# Tuning an antibody against Protein yippee-like

The target was Protein yippee-like, from a bilaterian animal. Its binding site was a patchwork of helix, strand and loop, with charged side chains scattered among aromatic and aliphatic ones.

Target sequence: VPSSYLPNCHRTYSCIHCRAHLANHDELISKSFQGSQGRAYLFNSVVNVGCGPAEERVLLTGLHAVADIYCENCKTTLGWKYEHAFESSQKYKEGKFIIELAHMIKDNGWE

The binder was an antibody Fv, the paired variable domains of a heavy chain (HC) and a light chain (LC).

Starting sequences: VH: EVQLVQSGAEVKKPGSSVKVSCKASGGNFFSSGFSWVRQAPGQGLEWMGGIAIYDGTTNYAQKFQGRVTITADESTSTAYMELSSLRSEDTAVYYCARKELFSTEDQVPSWGQGTLVTVSS VL: NFMLTQPHSVSESPGKTVTISCTRSSGSIPDEFVYWYQQRPGSAPTTVIYRDDKRPSGVPDRFSGSIDSSSNSASLTISGLKTEDEADYYCQSYDVSVKVDVFGGGTKLTVL

Modelled complex:
Amino acid sequence: VPSSYLPNCHRTYSCIHCRAHLANHDELISKSFQGSQGRAYLFNSVVNVGCGPAEERVLLTGLHAVADIYCENCKTTLGWKYEHAFESSQKYKEGKFIIELAHMIKDNGWE
Amino acid sequence: EVQLVQSGAEVKKPGSSVKVSCKASGGNFFSSGFSWVRQAPGQGLEWMGGIAIYDGTTNYAQKFQGRVTITADESTSTAYMELSSLRSEDTAVYYCARKELFSTEDQVPSWGQGTLVTVSS
Amino acid sequence: NFMLTQPHSVSESPGKTVTISCTRSSGSIPDEFVYWYQQRPGSAPTTVIYRDDKRPSGVPDRFSGSIDSSSNSASLTISGLKTEDEADYYCQSYDVSVKVDVFGGGTKLTVL
């Protein structure tokens, strides 16, 4: 007998330019970030994303090493990855990804 | 496991201000978001505003804009809500709630025990 | 600015199943995570569902949350009702356009 099934329709975010899959909504941590293009989302993990070189930047919360990130498929800029936080109180950000809302769209699973 | 302990009950006169504290223990304070939610007698939960500790960003419900100020003190792991120009309809239990902003595993909101503020002449 | 609408009250017998709805008035309910809070009389709220359908540690698996895009609503389902489930239940989501949390009006569950 078929077991009960759940359609495996994760709500997804895709690159606005090429529709490559970038992240699942279930990996979203926060919508309360800002980038240069407006609102930005913090994700625990992403896919199809490449990283540029890490560069040190002084943020409101201190010195961080961040890398710009881009869509691996079409190379459009997406946001940044927190590579290193120099203050121990800020290490919770390490390995997390920021994607600006202007660079992504809701794709699968939203209806 | 994060615990939130709020300051004690207060009785206030109309026109005055009240500042309620919410001390967090456990978890990472800097990665926290705090909300303040009140409940008048016999009524539902009403969101007043919140703060993201890591960058200090605050947002307020339109109804309270101009009267509420939400702050935090990282050194004591305490969030604060100050409501000014009090009136009798501000009599309520004031709750703080906290959730983790930087992990998908710890985003369960925790609630404080509530603080009764009574406004009477 | 959207509202979340809940029934004012529901009642059901022990052992049965109840579903509490939470309908979003505008925009799209799957866009933002939905939370469900339980508040017993005289007590602070506690979280019974977070991020649409997840249960915190210690919450029995008879509590479940779901999202229905077609009716633009979220639901809290409580099966195997117990008298201790008698409480007020609130849904909550986020309005990204004005950056505020939105609470439903609350539902009083009576277990007869």
């Amino acid at each position: 007998v078929p077991s009960s099934y759940l359609p495996n329709c994760h709500r997804t975010y895709s690159c606005i330019h090429c529709r490559a899959h970038l992240a699942n909504h279930d990996e979203l941590i926060s919508k309360s970030f800002q980038g240069s293009q407006g609102r930005a989302y913090l994700f625990n993990s992403v896919v199809n994303v490449g990283c540029g070189p890490a560069e040190e930047r002084v943020l409101l919360t201190g010195l961080h090493a961040v890398a710009d990130i881009y869509c691996e498929n079409c190379k459009t800029t997406l946001g940044w990855k927190y590579e290193h936080a120099f203050e121990s109180s800020q290490k919770y950000k390490e390995g997390k990804f920021i994607i600006e809302l202007a660079h992504m769209i809701k794709d699968n699973g939203w209806e | 496991e994060v615990q939130l302990v709020q300051s004690g009950a207060e009785v206030k006169k109309p026109g005055s201000s009240v500042k309620v504290s919410c001390k967090a223990s456990g978890g990472n304070f800097f990665s926290s978001g705090f909300s303040w939610v009140r409940q008048a007698p016999g009524q539902g939960l009403e969101w007043m505003g919140g703060i993201a500790i890591y960058d200090g960003t605050t947002n307020y419900a339109q109804k309270f804009q101009g009267r509420v100020t939400i702050t935090a003190d990282e050194s004591t792991s305490t969030a604060y809500m100050e409501l000014s120009s009090l009136r009798s309809e501000d009599t309520a239990v004031y709750y703080c709630a906290r959730k983790e902003l930087f992990s998908t595993e710890d985003q369960v909101p925790s609630w404080g025990q509530g603080t009764l503020v009574t406004v009477s002449s | 600015n959207f509202m979340l609408t809940q029934p004012h009250s529901v009642s059901e017998s022990p052992g049965k199943t109840v579903t509490i709805s939470c309908t979003r008035s505008s925009g799209s309910i799957p866009d933002e995570f939905v939370y469900w809070y339980q508040q017993r009389p005289g007590s602070a709220p506690t979280t019974v569902i977070y991020r649409d359908d997840k249960r915190p540690s210690g919450v029995p698996d008879r509590f479940s949350g779901s999202i229905d895009s077609s009716s633009n609503s979220a639901s809290l389902t409580i099966s195997g009702l117990k008298t201790e489930d008698e409480a007020d239940y609130y849904c909550q989501s986020y309005d990204v356009s004005v950056k505020v949390d939105v609470f439903g009006g609350g539902t009083k569950l009576t277990v007869l």

Antibody residues carry an HC or LC label here, and unlabeled residues belong to the target. Numbering is sequential along each chain and follows no antibody scheme. All structures and binding effects below were predicted by computation, and none was measured in a laboratory.

In the starting model, the LC faced target residues including R11, H25, D26, K31 and K106, while the HC reached E27, F33 and Y92. Each variant was built from, and compared with, the current lead, initially the starting design.

## Variant 1: LC R51F

LC R51F was predicted to diminish binding sharply. The arginine, in the CDR-L2 loop, had formed hydrogen bonds to the target backbone at D26 and L28. Phenylalanine's side chain cannot donate such bonds, which may be why the variant had no reliable binding pose.

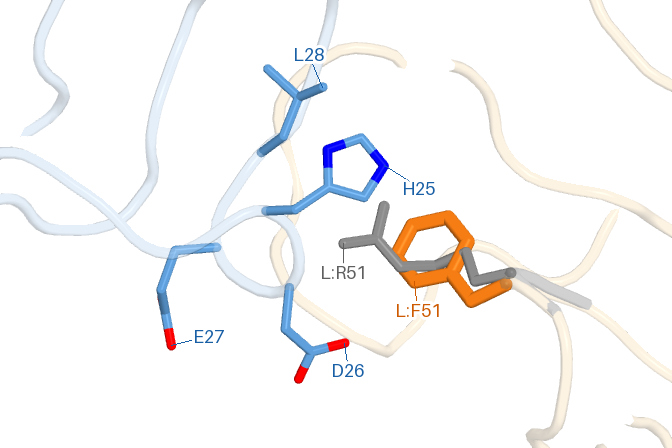
LC R51F overlaid on the earlier pose, with the old side chain in gray, the new one in orange and target H25, D26, E27 and L28 in blue. Throughout, dashed lines are the polar contacts of just the one model drawn; the text follows the consensus of the predictions, so the two can differ.

## Variant 2: HC N28D + LC D31T

The calculation strongly disfavored HC N28D + LC D31T. HC N28, in CDR-H1, had no consistent target contact, whereas LC D31, in CDR-L1, had a salt bridge with K106 and a backbone hydrogen bond to K31. The variant could not be placed with confidence. Losing the charge opposite K106 seemed the likelier cause, but neither change was tried alone.

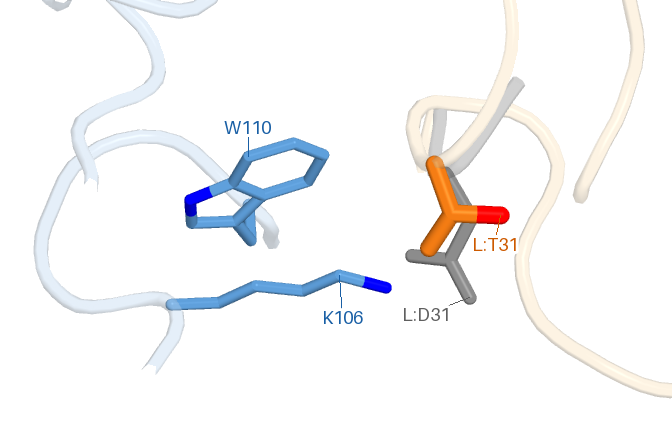
LC D31T superimposed on the earlier pose, beside target K106 and W110.

## Variant 3: LC R51L

LC R51L was expected to be a much weaker binder, and its position on the target was uncertain. Leucine is smaller than phenylalanine but equally unable to replace arginine's hydrogen bonds to D26 and L28. That suggested the trouble lay in lost polar contacts more than in the bulk of a ring.

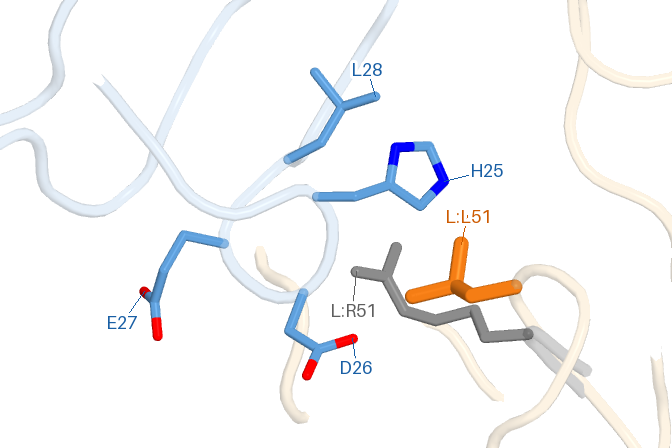
LC R51L with target H25, D26, E27 and L28.

## Variant 4: LC E32T

With LC E32T, predicted binding diminished steeply. This CDR-L1 glutamate had rested against K31 and formed a salt bridge with it. Threonine is shorter and uncharged, so it probably left that lysine without its partner, although the model offered no dependable pose to confirm this.

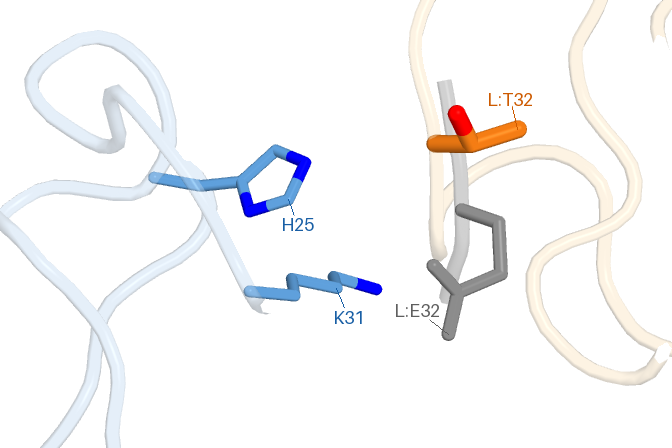
LC E32T near target H25 and K31.

## Variant 5: HC S31I + LC F33S

HC S31I + LC F33S was heavily disfavored by the calculation. HC S31, in CDR-H1, had made no lasting contact, while the ring of LC F33, in CDR-L1, had lain against H25. Serine would give up most of that packing surface. With paired changes and no trustworthy pose, however, the isoleucine could not be cleared of blame.

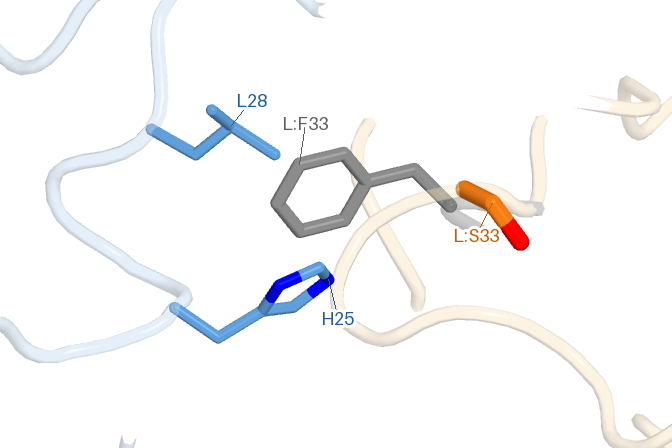
LC F33S overlaid on the earlier pose, with target H25 and L28.

## Variant 6: LC F33Y

LC F33Y was predicted to diminish binding greatly. Tyrosine preserves the ring that had met H25 and adds only a hydroxyl, yet the model no longer settled on a binding arrangement. Perhaps the hydroxyl lacked room or a polar partner, but the contacts alone did not explain so large an effect.

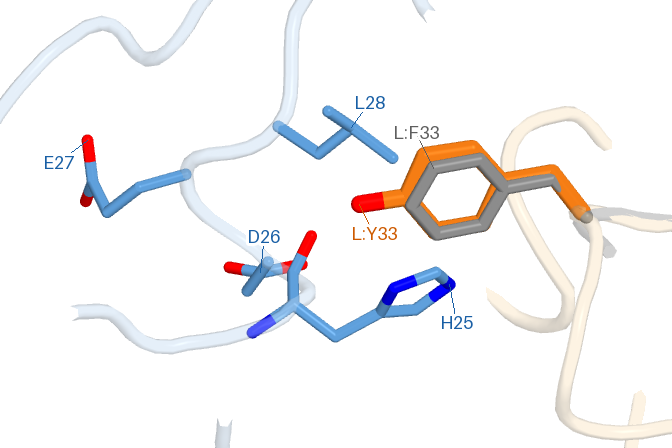
LC F33Y set onto the earlier pose, alongside target H25, D26, E27 and L28.

## Variant 7: HC T104I + LC R51N

Combining HC T104I + LC R51N gave what was expected to be a far weaker binder. HC T104, in CDR-H3, had leaned on E27, and the new contacts could not be assigned reliably. Asparagine can donate hydrogen bonds but lacks arginine's charge and may not have reached the backbone of D26 and L28. This fit the other LC R51 results, though the HC change could also have contributed.

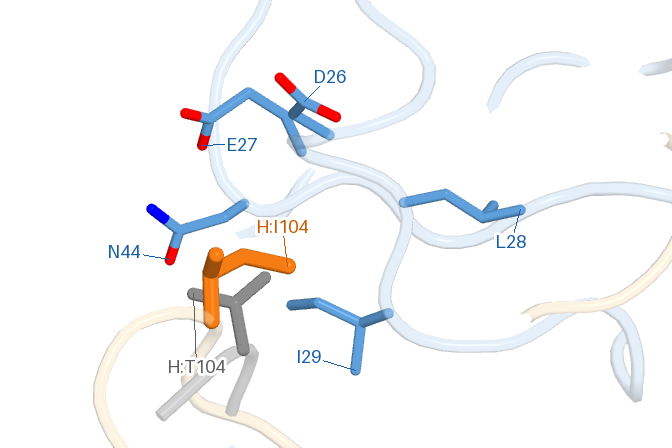
HC T104I among target D26, E27, L28, I29 and N44.

## Variant 8: HC Y54V

The calculation disfavored HC Y54V. The CDR-H2 tyrosine had only grazed S32 and Y92, but with valine there was no convincing pose. Such light contacts explained little, although the flat ring may have supported the surrounding loops in a way that branched valine could not.

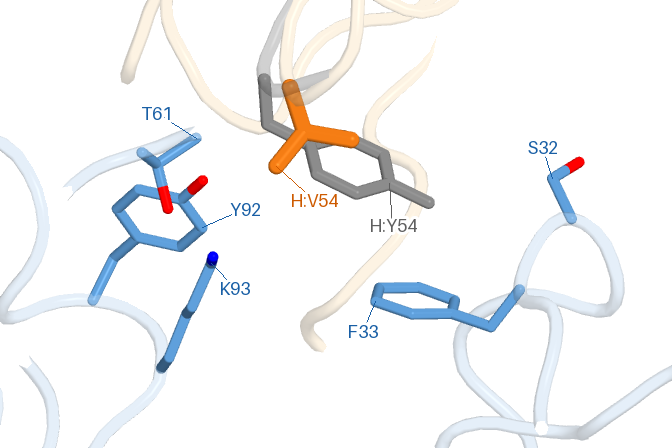
HC Y54V superimposed on the earlier pose, with target S32, F33, T61, Y92 and K93.

## Variant 9: HC S31M + HC Q107V

HC S31M + HC Q107V was predicted to diminish binding severely. The serine had no regular partner on the target, and HC Q107, in CDR-H3, had merely brushed I29. Both changes traded polar side chains for hydrophobic ones, and the resulting pose was unreliable. The sparse contacts did not reveal which change mattered, or why.

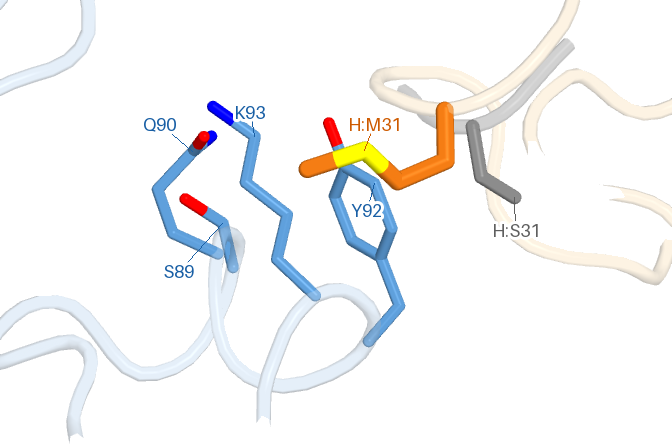
HC S31M overlaid on the earlier pose, near target S89, Q90, Y92 and K93.

## Variant 10: HC L101I

HC L101I left predicted binding essentially unchanged. The CDR-H3 leucine had lightly touched I29 and S30, and isoleucine kept a glancing contact with I29. These equally sized hydrophobic side chains appeared interchangeable here, and the current lead kept its leucine.

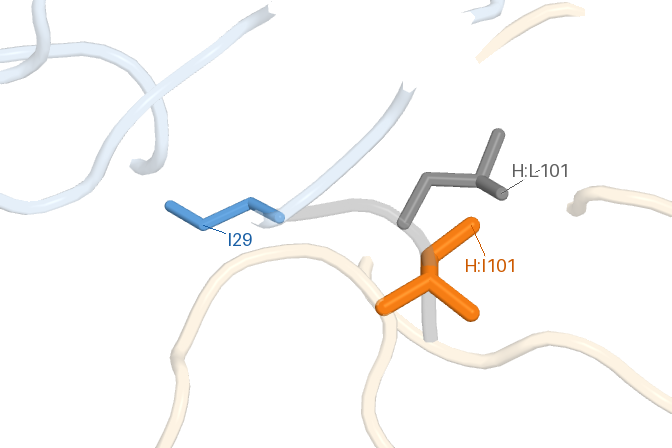
HC L101I beside target I29.

## Variant 11: HC F102P

HC F102P was expected to be a much weaker binder. This CDR-H3 phenylalanine had nestled against the target's aromatic F33 and Y92. Proline removes the aromatic ring and constrains the backbone, and either effect could have accounted for the lack of a credible pose.

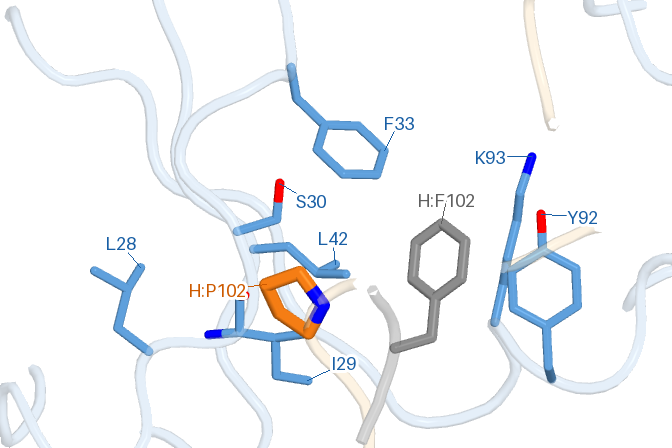
HC F102P set onto the earlier pose, with target residues including I29, S30, F33 and Y92.

## Variant 12: HC S31T

HC S31T was predicted to boost binding. Where serine had made no stable contact, threonine packed against Y92. It keeps the hydroxyl and adds a methyl group, plausibly just enough surface to meet the tyrosine ring. Isoleucine and methionine may have been too large or too nonpolar, but their companion changes obscured the comparison. This variant became the current lead.

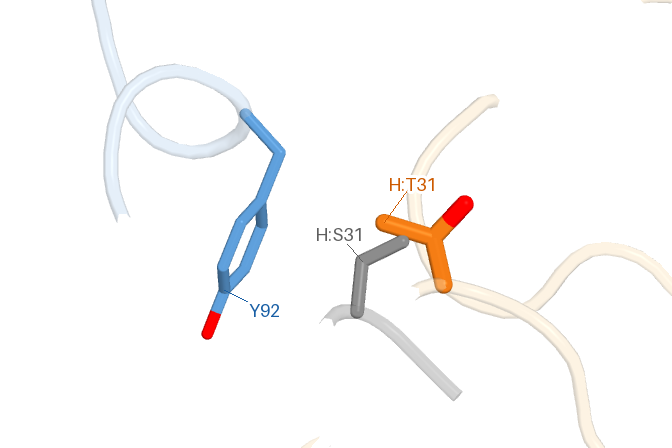
HC S31T next to target Y92.

## Variant 13: HC L101W

Added to the current lead, HC L101W was strongly disfavored by the calculation. Leucine had only skimmed I29, and the tryptophan variant could not be positioned with any certainty. Since isoleucine had been tolerated, size was a reasonable suspect: the large indole may have distorted CDR-H3 next to HC F102. Leucine stayed.

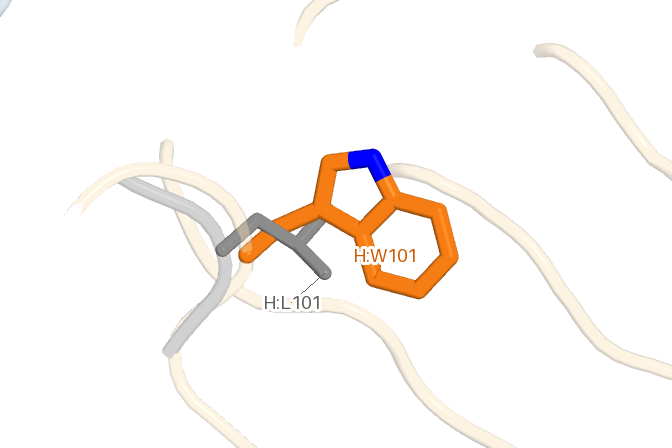
HC L101W, with no target residue near enough to be drawn.

## Variant 14: HC T104V + LC V96Q

The calculation favored HC T104V + LC V96Q. HC V104 retained threonine's packing against E27 and also met N44, with a methyl replacing the hydroxyl in a similar shape. In CDR-L3, LC V96 had scarcely reached R39, whereas the longer, polar glutamine lay against K31. Either new contact could have helped, and their contributions were not separated. Both changes joined HC S31T in the current lead.

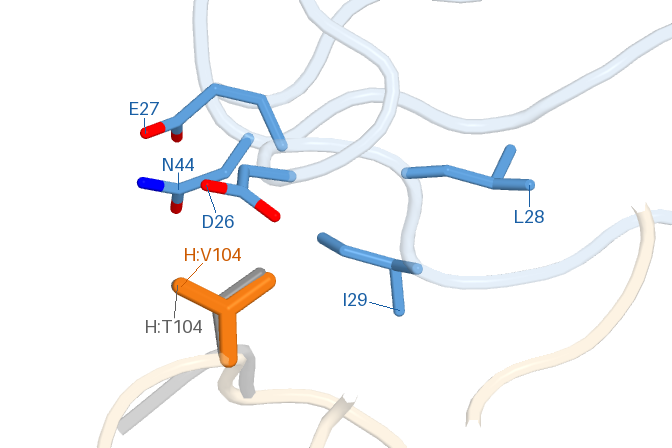
HC T104V with target D26, E27, L28, I29 and N44.

## Variant 15: HC Y54H

HC Y54H was expected to be a stronger binder. Histidine made only faint contact with Y92, just as tyrosine had, so the contacts did not explain the gain. Taken with the valine result, it suggested that a flat ring suited this position, perhaps especially a compact, polar one. The change was carried into the current lead.

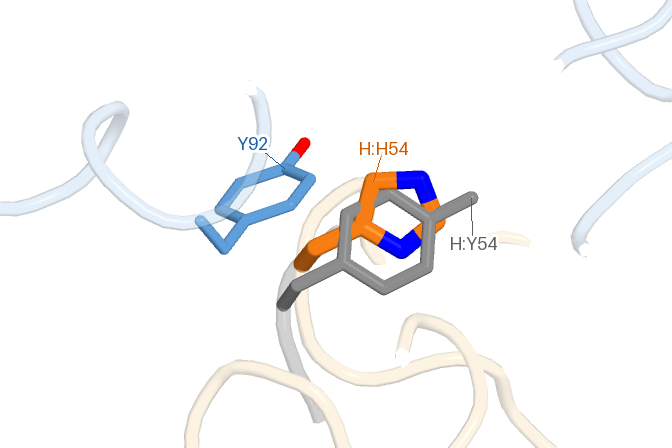
HC Y54H near target Y92.

## Variant 16: HC F30W

HC F30W was predicted to diminish binding. The CDR-H1 phenylalanine had sat against S89 and Y92. Tryptophan stayed against S89 and gained a hydrogen bond to its backbone, but lost the packing with Y92. Elsewhere, framework residue LC I67 lost its packing with R11. The larger ring may have shifted the antibody enough to outweigh the new bond, and the change was not kept.

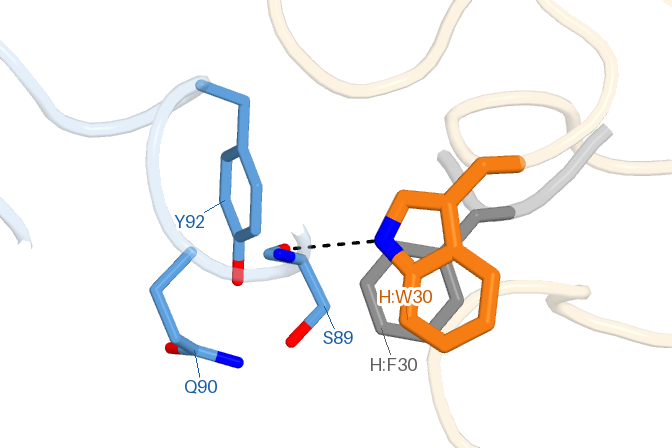
HC F30W beside target S89, Q90 and Y92.

## The final design

Variant 15 ranked highest in the series, carrying HC S31T + HC Y54H + HC T104V + LC V96Q. It was expected to be a far stronger binder than the starting design, although confidence in its modelled interface was only moderate.

Final sequences: VH: EVQLVQSGAEVKKPGSSVKVSCKASGGNFFTSGFSWVRQAPGQGLEWMGGIAIHDGTTNYAQKFQGRVTITADESTSTAYMELSSLRSEDTAVYYCARKELFSVEDQVPSWGQGTLVTVSS VL: NFMLTQPHSVSESPGKTVTISCTRSSGSIPDEFVYWYQQRPGSAPTTVIYRDDKRPSGVPDRFSGSIDSSSNSASLTISGLKTEDEADYYCQSYDQSVKVDVFGGGTKLTVL

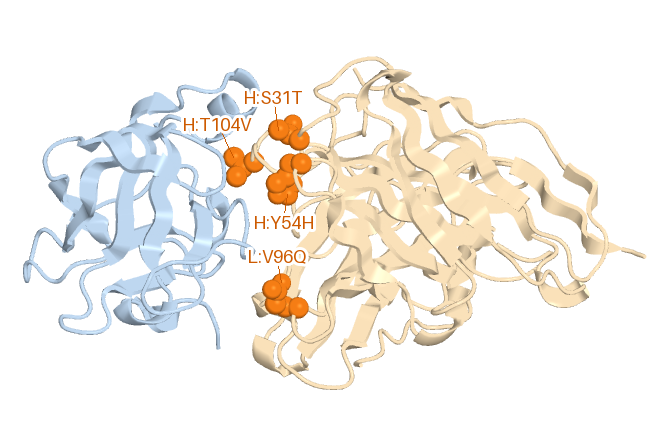
The whole final complex, with the target in pale blue, the antibody in pale orange and side chains that differ from the start as orange spheres.

## What this target wants from a binder

On the LC, the predictions favored well-placed charges and hydrogen bonds: arginine at LC 51 for the backbone of D26 and L28, glutamate at LC 32 for K31, and probably aspartate at LC 31 for K106. Beside H25, they preferred phenylalanine at LC 33. LC P30, K54, I67 and S69 also contacted the target in the final model but were never varied.

On the HC, the predictions favored close packing around Y92, supplied by phenylalanines at HC 30 and HC 102 and a small threonine at HC 31. HC F102 also reached I29, S30 and F33. Histidine was the best residue tried at HC 54, and leucine or isoleucine suited HC 101. Valine at HC 104 and glutamine at LC 96 were favored as a pair.

The calculations argued against neutralizing LC R51 or LC E32, adding a hydroxyl to LC F33, and placing proline at HC 102, valine at HC 54 or tryptophan at HC 30 or HC 101. Overall, they favored keeping the charged and aromatic core contacts intact while making modest adjustments around them.